# Fitting a minibinder to a Fido domain

How does a small protein cover a greasy patch that is surrounded by charge? Burying hydrocarbon is generally favorable, but stripping water from a charged group is costly unless a partner replaces it. That was the problem posed by our target, a Fido domain-containing protein whose largely helical site mixed aliphatic side chains with carboxylates and arginines.

The target sequence: MTVFYLTAEEVLTIADHACDDMQVAVRDIGLLESAVARPAASMFGEEAYADLFDKAAALMQSLAVNHPFLDGNKRTAWLSTMVFLRINGIELRPDIDAAEHLIISVATGDVEEIKVIAEGLRRLR

The starting design, a helical minibinder of 88 residues: LKEELLKRAKEYLKDIIKYLEDFLKIANDGERKIVRKLIRLLKEQYKEAIKKIRESDDDDIIEEEFRKFAQLVIIAAVIADDLKLRRQ

Every structure and binding outcome here was predicted by computation, not measured.

## Trial 1: p.Lys68Arg and p.Ile75Phe

With p.Lys68Arg and p.Ile75Phe in place, the binder was predicted to fall far short of the starting design, our current lead. On the binder's third helix, Ile75 had nestled against target Glu10, Ile14 and Val83, while Lys68 only grazed Glu10. The variant could not be placed reliably on the target. Perhaps the rigid ring did not fit, though the edits were not tested separately.

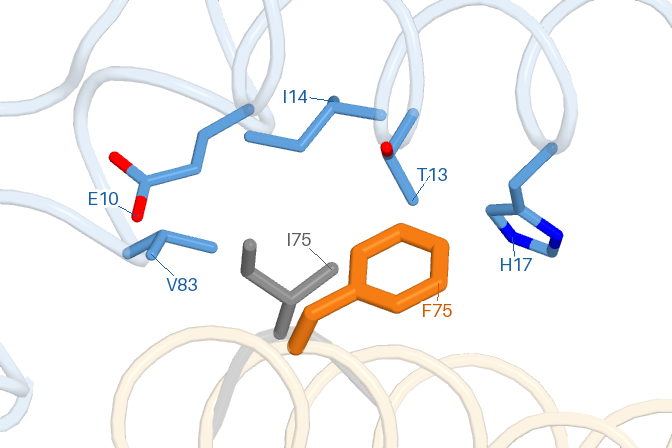
The p.Ile75Phe edit beside target Glu10, Thr13, Ile14, His17 and Val83, with the old side chain gray, the new one orange and target residues blue. In every panel, a dashed line is a polar contact in that particular model; some don't hold up in repeat predictions, and the text doesn't count them.

## Trial 2: p.Ile75His and p.Leu85Phe

What p.Ile75His and p.Leu85Phe did to predicted binding was reduce it sharply, again leaving no trustworthy binding geometry. Binder Leu85 had merely brushed target Pro94, so suspicion fell on position 75, where a polar ring seemed a poor partner for the target's Ile14 and Val83.

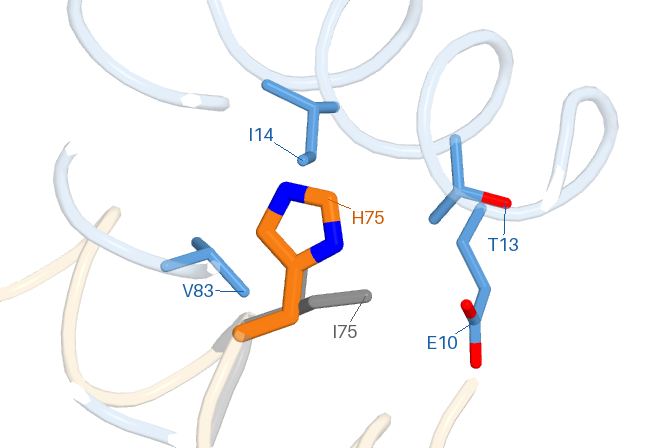
The p.Ile75His edit, laid onto the earlier design's pose, with target Glu10, Thr13, Ile14 and Val83.

## Trial 3: p.Arg67Gln and p.Ile74Val

The mutant carrying p.Arg67Gln and p.Ile74Val looked like an improvement in the models. On the third helix, Gln67 rested against target Phe4, as arginine had. Val74 kept isoleucine's contacts with target Arg86 and Ile87 and added Val83, while binder Gln71 gained a hydrogen bond to the backbone of target Tyr5. The smaller side chains may have let the helix settle more snugly. Both edits were carried forward in the current lead.

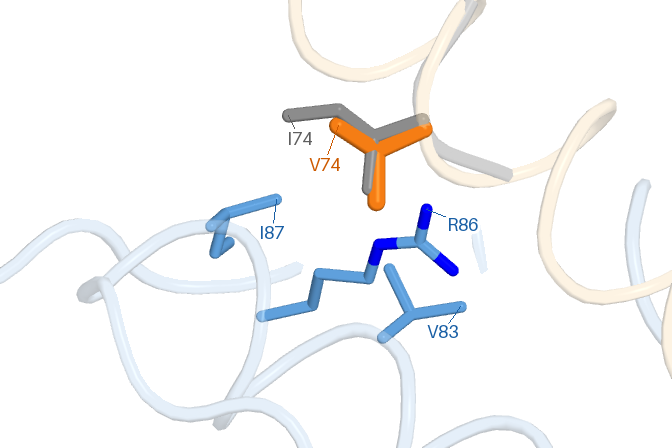
The p.Ile74Val edit with target Val83, Arg86 and Ile87.

## Trial 4: p.Gly30Glu, p.Leu38Met, p.Leu41Ala and p.Val78Ile

Together, p.Gly30Glu, p.Leu38Met, p.Leu41Ala and p.Val78Ile seemed to hurt modelled binding. On the second helix, Glu30 put negative charge near target Asp21, Met38 lost leucine's contact with target His17, and Ala41 gave up a light touch on Thr13 and His17.

On the third helix, Ile78 reached beyond target Val83 to Met82 and Arg86. Binder Asp82 and Leu83 engaged His17 as binder Lys37 left it, and binder Arg86 paired with target Asp20. Repulsion and a loosened second helix plausibly outweighed those gains.

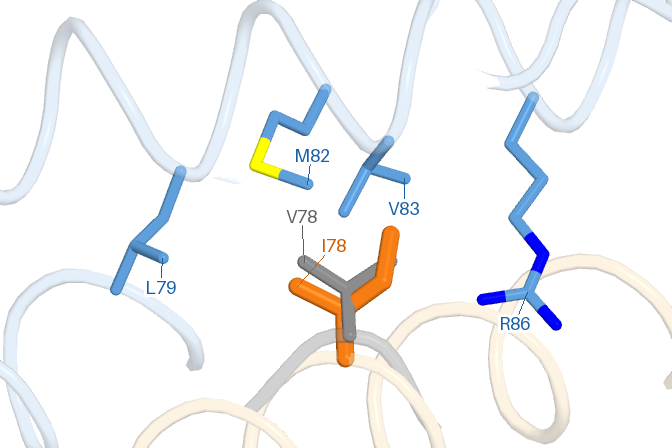
The p.Val78Ile edit with target Leu79, Met82, Val83 and Arg86.

## Trial 5: p.Leu72Phe and p.Leu85Phe

The p.Leu72Phe and p.Leu85Phe edits compromised predicted affinity. Phe72 made fuller contact with target Thr13, and Phe85 lay against target Ile96, as leucine did in the current lead. But target His17 again changed partners, leaving binder Lys37 and Leu38 for Asp82 and Leu83. Extra bulk on the third helix may have shifted the second out of position.

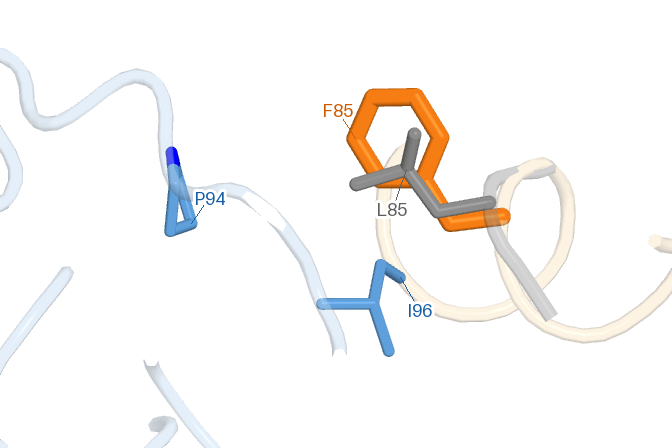
The p.Leu85Phe edit with target Pro94 and Ile96.

## Trial 6: p.Lys37His, p.Val74Tyr, p.Leu85Trp and p.Arg86Glu

As for p.Lys37His, p.Val74Tyr, p.Leu85Trp and p.Arg86Glu, the binder ended up with weaker computed binding. Much of the chemistry looked attractive. His37 hydrogen-bonded to target His17 and touched Met22, Trp85 spanned target Pro94 and Ile96, and Glu86 turned a like-charge encounter with target Arg75 into a salt bridge. Tyr74, however, lost valine's contact with target Val83. That may have mattered, but the contacts did not clearly explain the result.

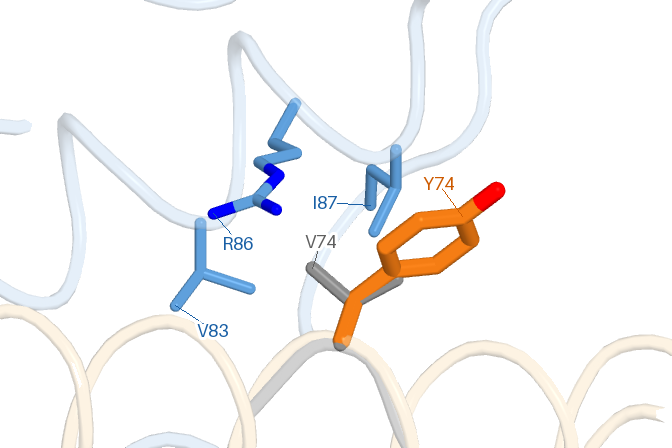
The p.Val74Tyr edit with target Val83, Arg86 and Ile87.

## Trial 7: p.Leu38Ser, p.Gln67Tyr, p.Lys68Glu and p.Leu85Ala

With p.Leu38Ser, p.Gln67Tyr, p.Lys68Glu and p.Leu85Ala in place, the modelled binder underperformed the current lead by a wide margin. Ser38 traded packing against target His17 for a backbone hydrogen bond, Tyr67 left target Phe4, and Glu68 lost a glancing contact with the similarly charged target Glu10. Ala85 still reached target Ile96, but binder Gln71 lost its bond to target Tyr5. A poorer hold on the loop bearing Phe4 and Tyr5 probably contributed.

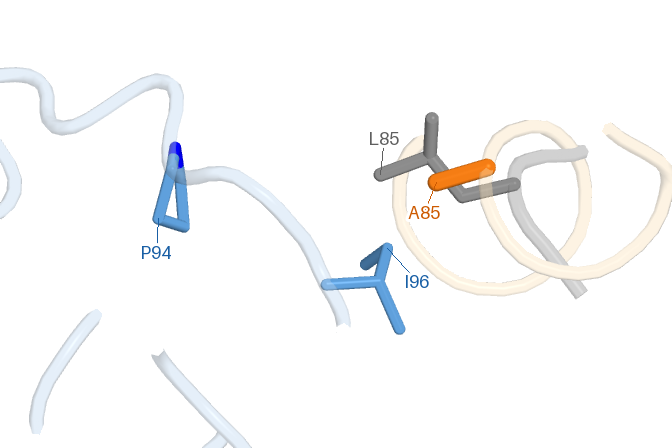
The p.Leu85Ala edit with target Pro94 and Ile96.

## Trial 8: p.Arg8Gln and p.Asp82Trp

What p.Arg8Gln and p.Asp82Trp did to predicted binding was essentially nothing, so neither was kept. Position 8, on the binder's first helix, had no lasting target contact either way. Asp82 had formed a salt bridge with target Arg75 and touched Leu79; tryptophan leaned on both and on Ala18. Broader packing apparently made up for the lost ion pair.

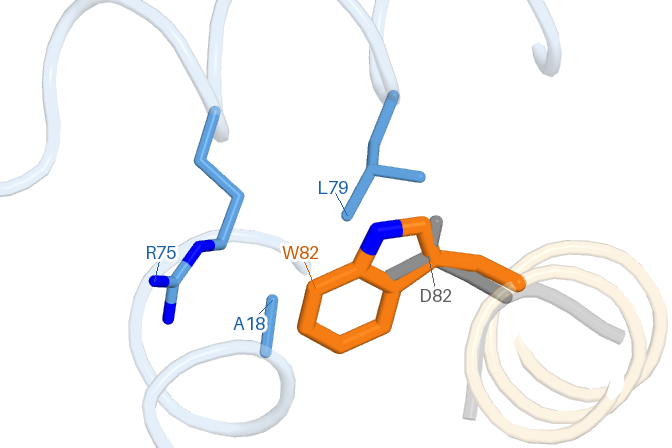
The p.Asp82Trp edit with target Ala18, Arg75 and Leu79.

## Trial 9: p.Asp60Lys and p.Asp82Trp

Honestly, p.Asp60Lys with p.Asp82Trp looked like a wash in the predictions. The charge reversal lay on the third helix outside the interface, and Trp82 again exchanged the salt bridge for packing against target Ala18, Arg75 and Leu79.

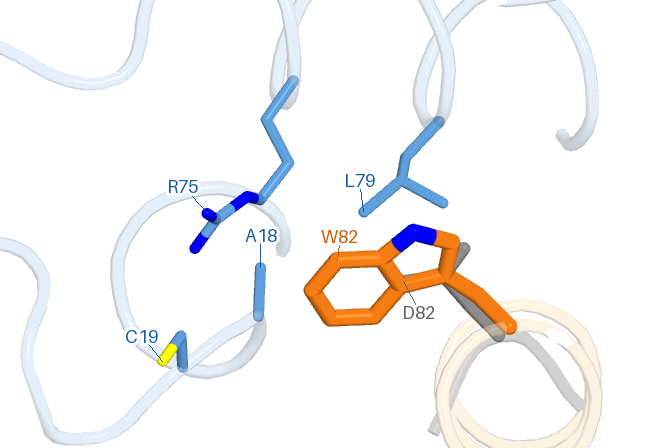
The p.Asp82Trp edit with target Ala18, Cys19, Arg75 and Leu79.

## Trial 10: p.Val78Trp and p.Arg86Tyr

The p.Val78Trp and p.Arg86Tyr edits seemed to hurt computed binding badly. Binder Val78 had sat against target Val83, and binder Arg86 near target Arg75. No dependable complex emerged, so there were no new contacts to inspect. An indole at position 78 may have been too large for the space between the facing helices.

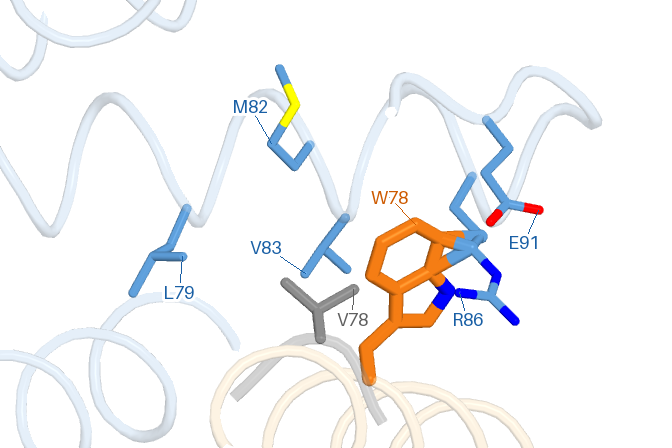
The p.Val78Trp edit with target Leu79, Met82, Val83, Arg86 and Glu91.

## Trial 11: p.Leu72Asn and p.Ile75Leu

The p.Leu72Asn and p.Ile75Leu edits severely compromised predicted affinity. Binder position 72 stayed marginal, skimming target Glu10 instead of Thr13. Leu75 kept target Glu10 and Ile14 but exchanged Val83 for Thr13. Leucine and isoleucine are isomers, so this hinted that branching mattered at position 75, although asparagine, a poor helix former, could have shared the blame.

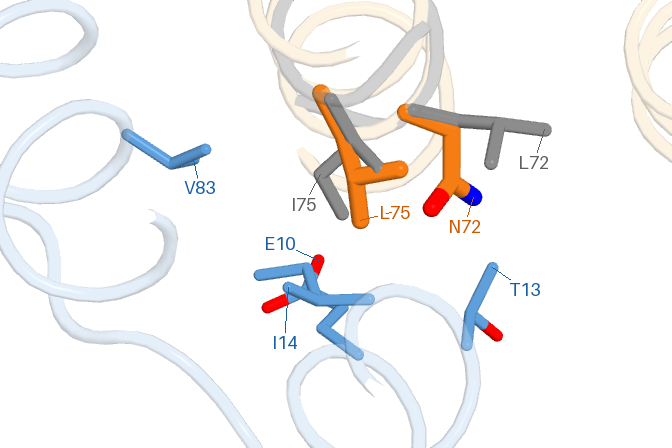
The p.Ile75Leu and p.Leu72Asn edits with target Glu10, Thr13, Ile14 and Val83.

## Trial 12: p.Leu13Phe and p.Asp82Trp

As for p.Leu13Phe and p.Asp82Trp, the design was expected to bind about as well as before. Neither residue at binder position 13, on the first helix, engaged the target steadily. Trp82 gave up the salt bridge and this time settled against target Leu79 and Ile96, suggesting that the ring had more than one resting place.

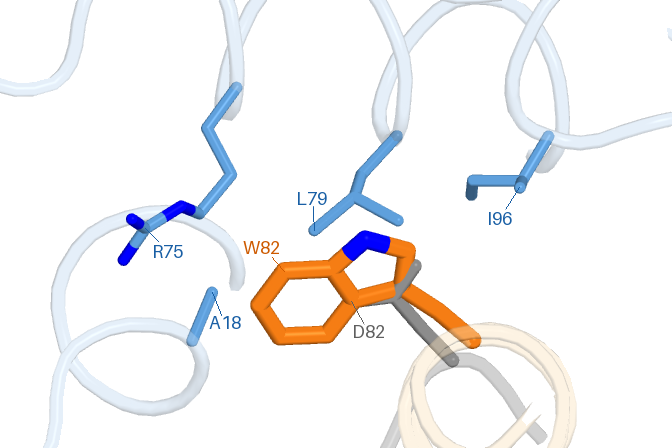
The p.Asp82Trp edit with target Ala18, Arg75, Leu79 and Ile96.

## Trial 13: p.Leu38Thr, p.Gln71Leu, p.Ala77Glu and p.Asp82Gln

With p.Leu38Thr, p.Gln71Leu, p.Ala77Glu and p.Asp82Gln in place, the binder was predicted to trail far behind the current lead. Thr38 still met target His17, Glu77 gained a salt bridge to target Arg86, and Gln82 swapped the bridge to target Arg75 for a hydrogen bond to target Trp78.

Leu71 touched target Glu10 but could not reproduce glutamine's hydrogen bonds to that residue and the Tyr5 backbone, and it lost Ile87. Binder Gln67 and Ile75 also parted from target Phe4 and Glu10, respectively. Losing a polar anchor at position 71 was a plausible cause, though not an isolated one.

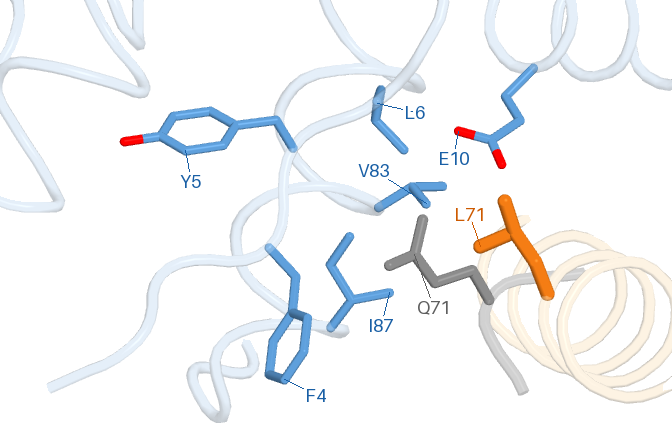
The p.Gln71Leu edit with target Phe4, Tyr5, Leu6, Glu10, Val83 and Ile87.

## Trial 14: p.Tyr12Asn and p.Asp82Trp

What p.Tyr12Asn and p.Asp82Trp did to modelled binding was next to nothing. Binder position 12, on the first helix, stayed clear of the interface, and Trp82 once more replaced the ion pair with packing across target Ala18, Arg75 and Leu79. The current lead stood.

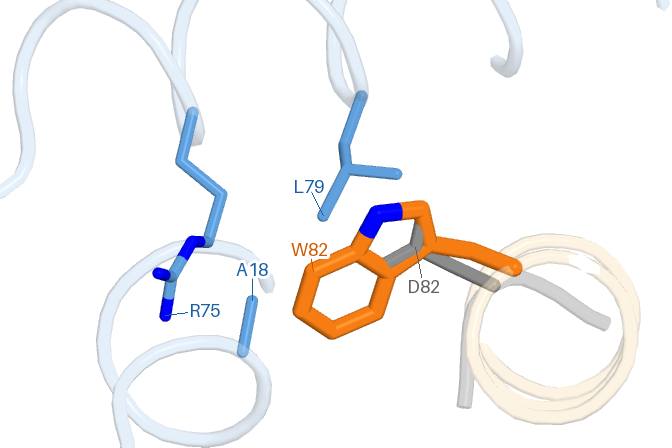
The p.Asp82Trp edit beside target Ala18, Arg75 and Leu79.

## Trial 15: p.Ile17Leu, p.Glu21Arg, p.Gln45Gly and p.Asp82Trp

The mutant combining p.Ile17Leu, p.Glu21Arg, p.Gln45Gly and p.Asp82Trp looked like a step forward in predicted binding. Trp82 made its familiar contacts with target Ala18, Arg75 and Leu79. Binder positions 17 and 21 on the first helix, and 45 on the second, had no persistent target contact before or after. Yet binder Lys37 gained a hydrogen bond to the backbone of target Asp16, and binder Leu41 closed onto target Thr13 and His17.

Since earlier Trp82 variants had only broken even, the accompanying edits may have helped by repositioning the second helix, though none could be singled out. All four passed into the current lead.

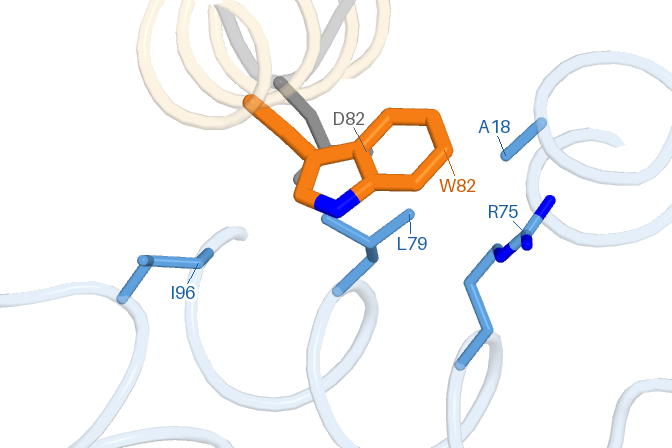
The p.Asp82Trp edit beside target Ala18, Arg75, Leu79 and Ile96.

## Trial 16: p.Lys33Arg, p.Lys51Arg, p.Gln71Asn and p.Val74Ala

The p.Lys33Arg, p.Lys51Arg, p.Gln71Asn and p.Val74Ala edits seemed to leave computed binding about unchanged, and were not kept. On the second helix, Arg33 preserved a salt bridge to target Asp20, and position 51 remained outside the interface. Asn71 lost the bond to target Tyr5 but retained the one to Glu10 and the contact with Ile87. Ala74 only skimmed target Val83, Arg86 and Ile87, while binder Val78 picked up contact with that arginine, perhaps in compensation.

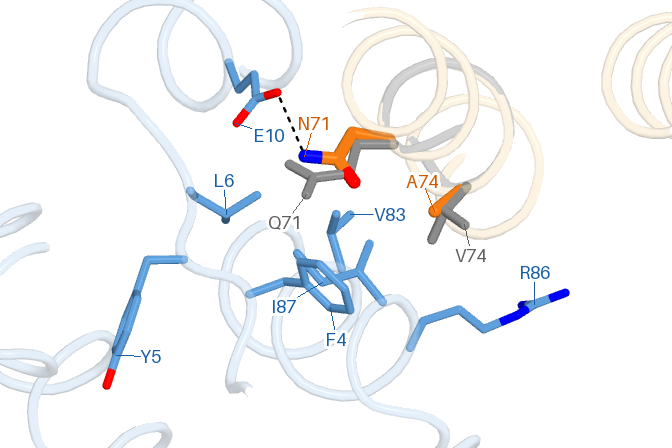
The p.Gln71Asn and p.Val74Ala edits with target Phe4, Tyr5, Leu6, Glu10, Val83, Arg86 and Ile87.

## What this target wanted from a binder

The best design came from trial 15. It carried p.Ile17Leu, p.Glu21Arg, p.Gln45Gly, p.Arg67Gln, p.Ile74Val and p.Asp82Trp, and was predicted to outbind the start through a confidently modelled interface.

Its sequence: LKEELLKRAKEYLKDILKYLRDFLKIANDGERKIVRKLIRLLKEGYKEAIKKIRESDDDDIIEEEFQKFAQLVVIAAVIADWLKLRRQ

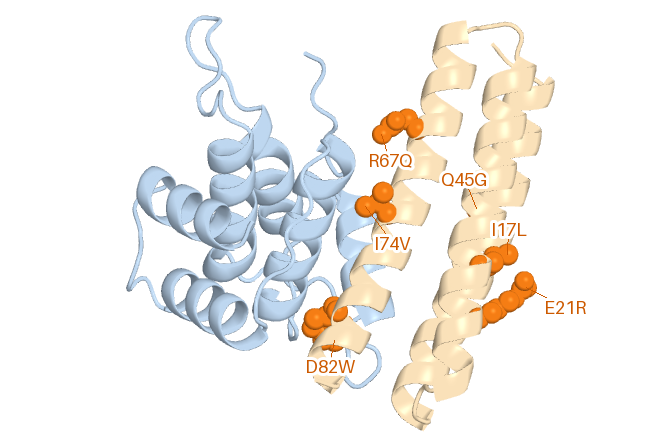
The whole final complex, with the target pale blue, the binder pale orange and side chains that differ from the start as orange spheres.

The predictions favored compact aliphatic side chains along the binder's third helix: Ile75 against target Glu10, Ile14 and Val83, Val78 against Met82 and Val83, and Val74 against Val83, Arg86 and Ile87, with alanine tolerated at 74. Beside them, they favored an amide at binder position 71 bonding to target Glu10, and Gln67 resting on target Phe4. Binder position 82 accepted either a salt-bridging aspartate or a broadly packing tryptophan. On the second helix, the preferred arrangement had positive charges at 33 and 37 facing target Asp20, and leucines at 38 and 41 covering target His17.

Because edits came in groups, the warnings were less certain for any single position. The predictions disfavored variants that replaced binder Ile75, enlarged Val74 or Val78, removed the amide at 71, or drew the second helix away from target His17, and new salt bridges elsewhere did not rescue them.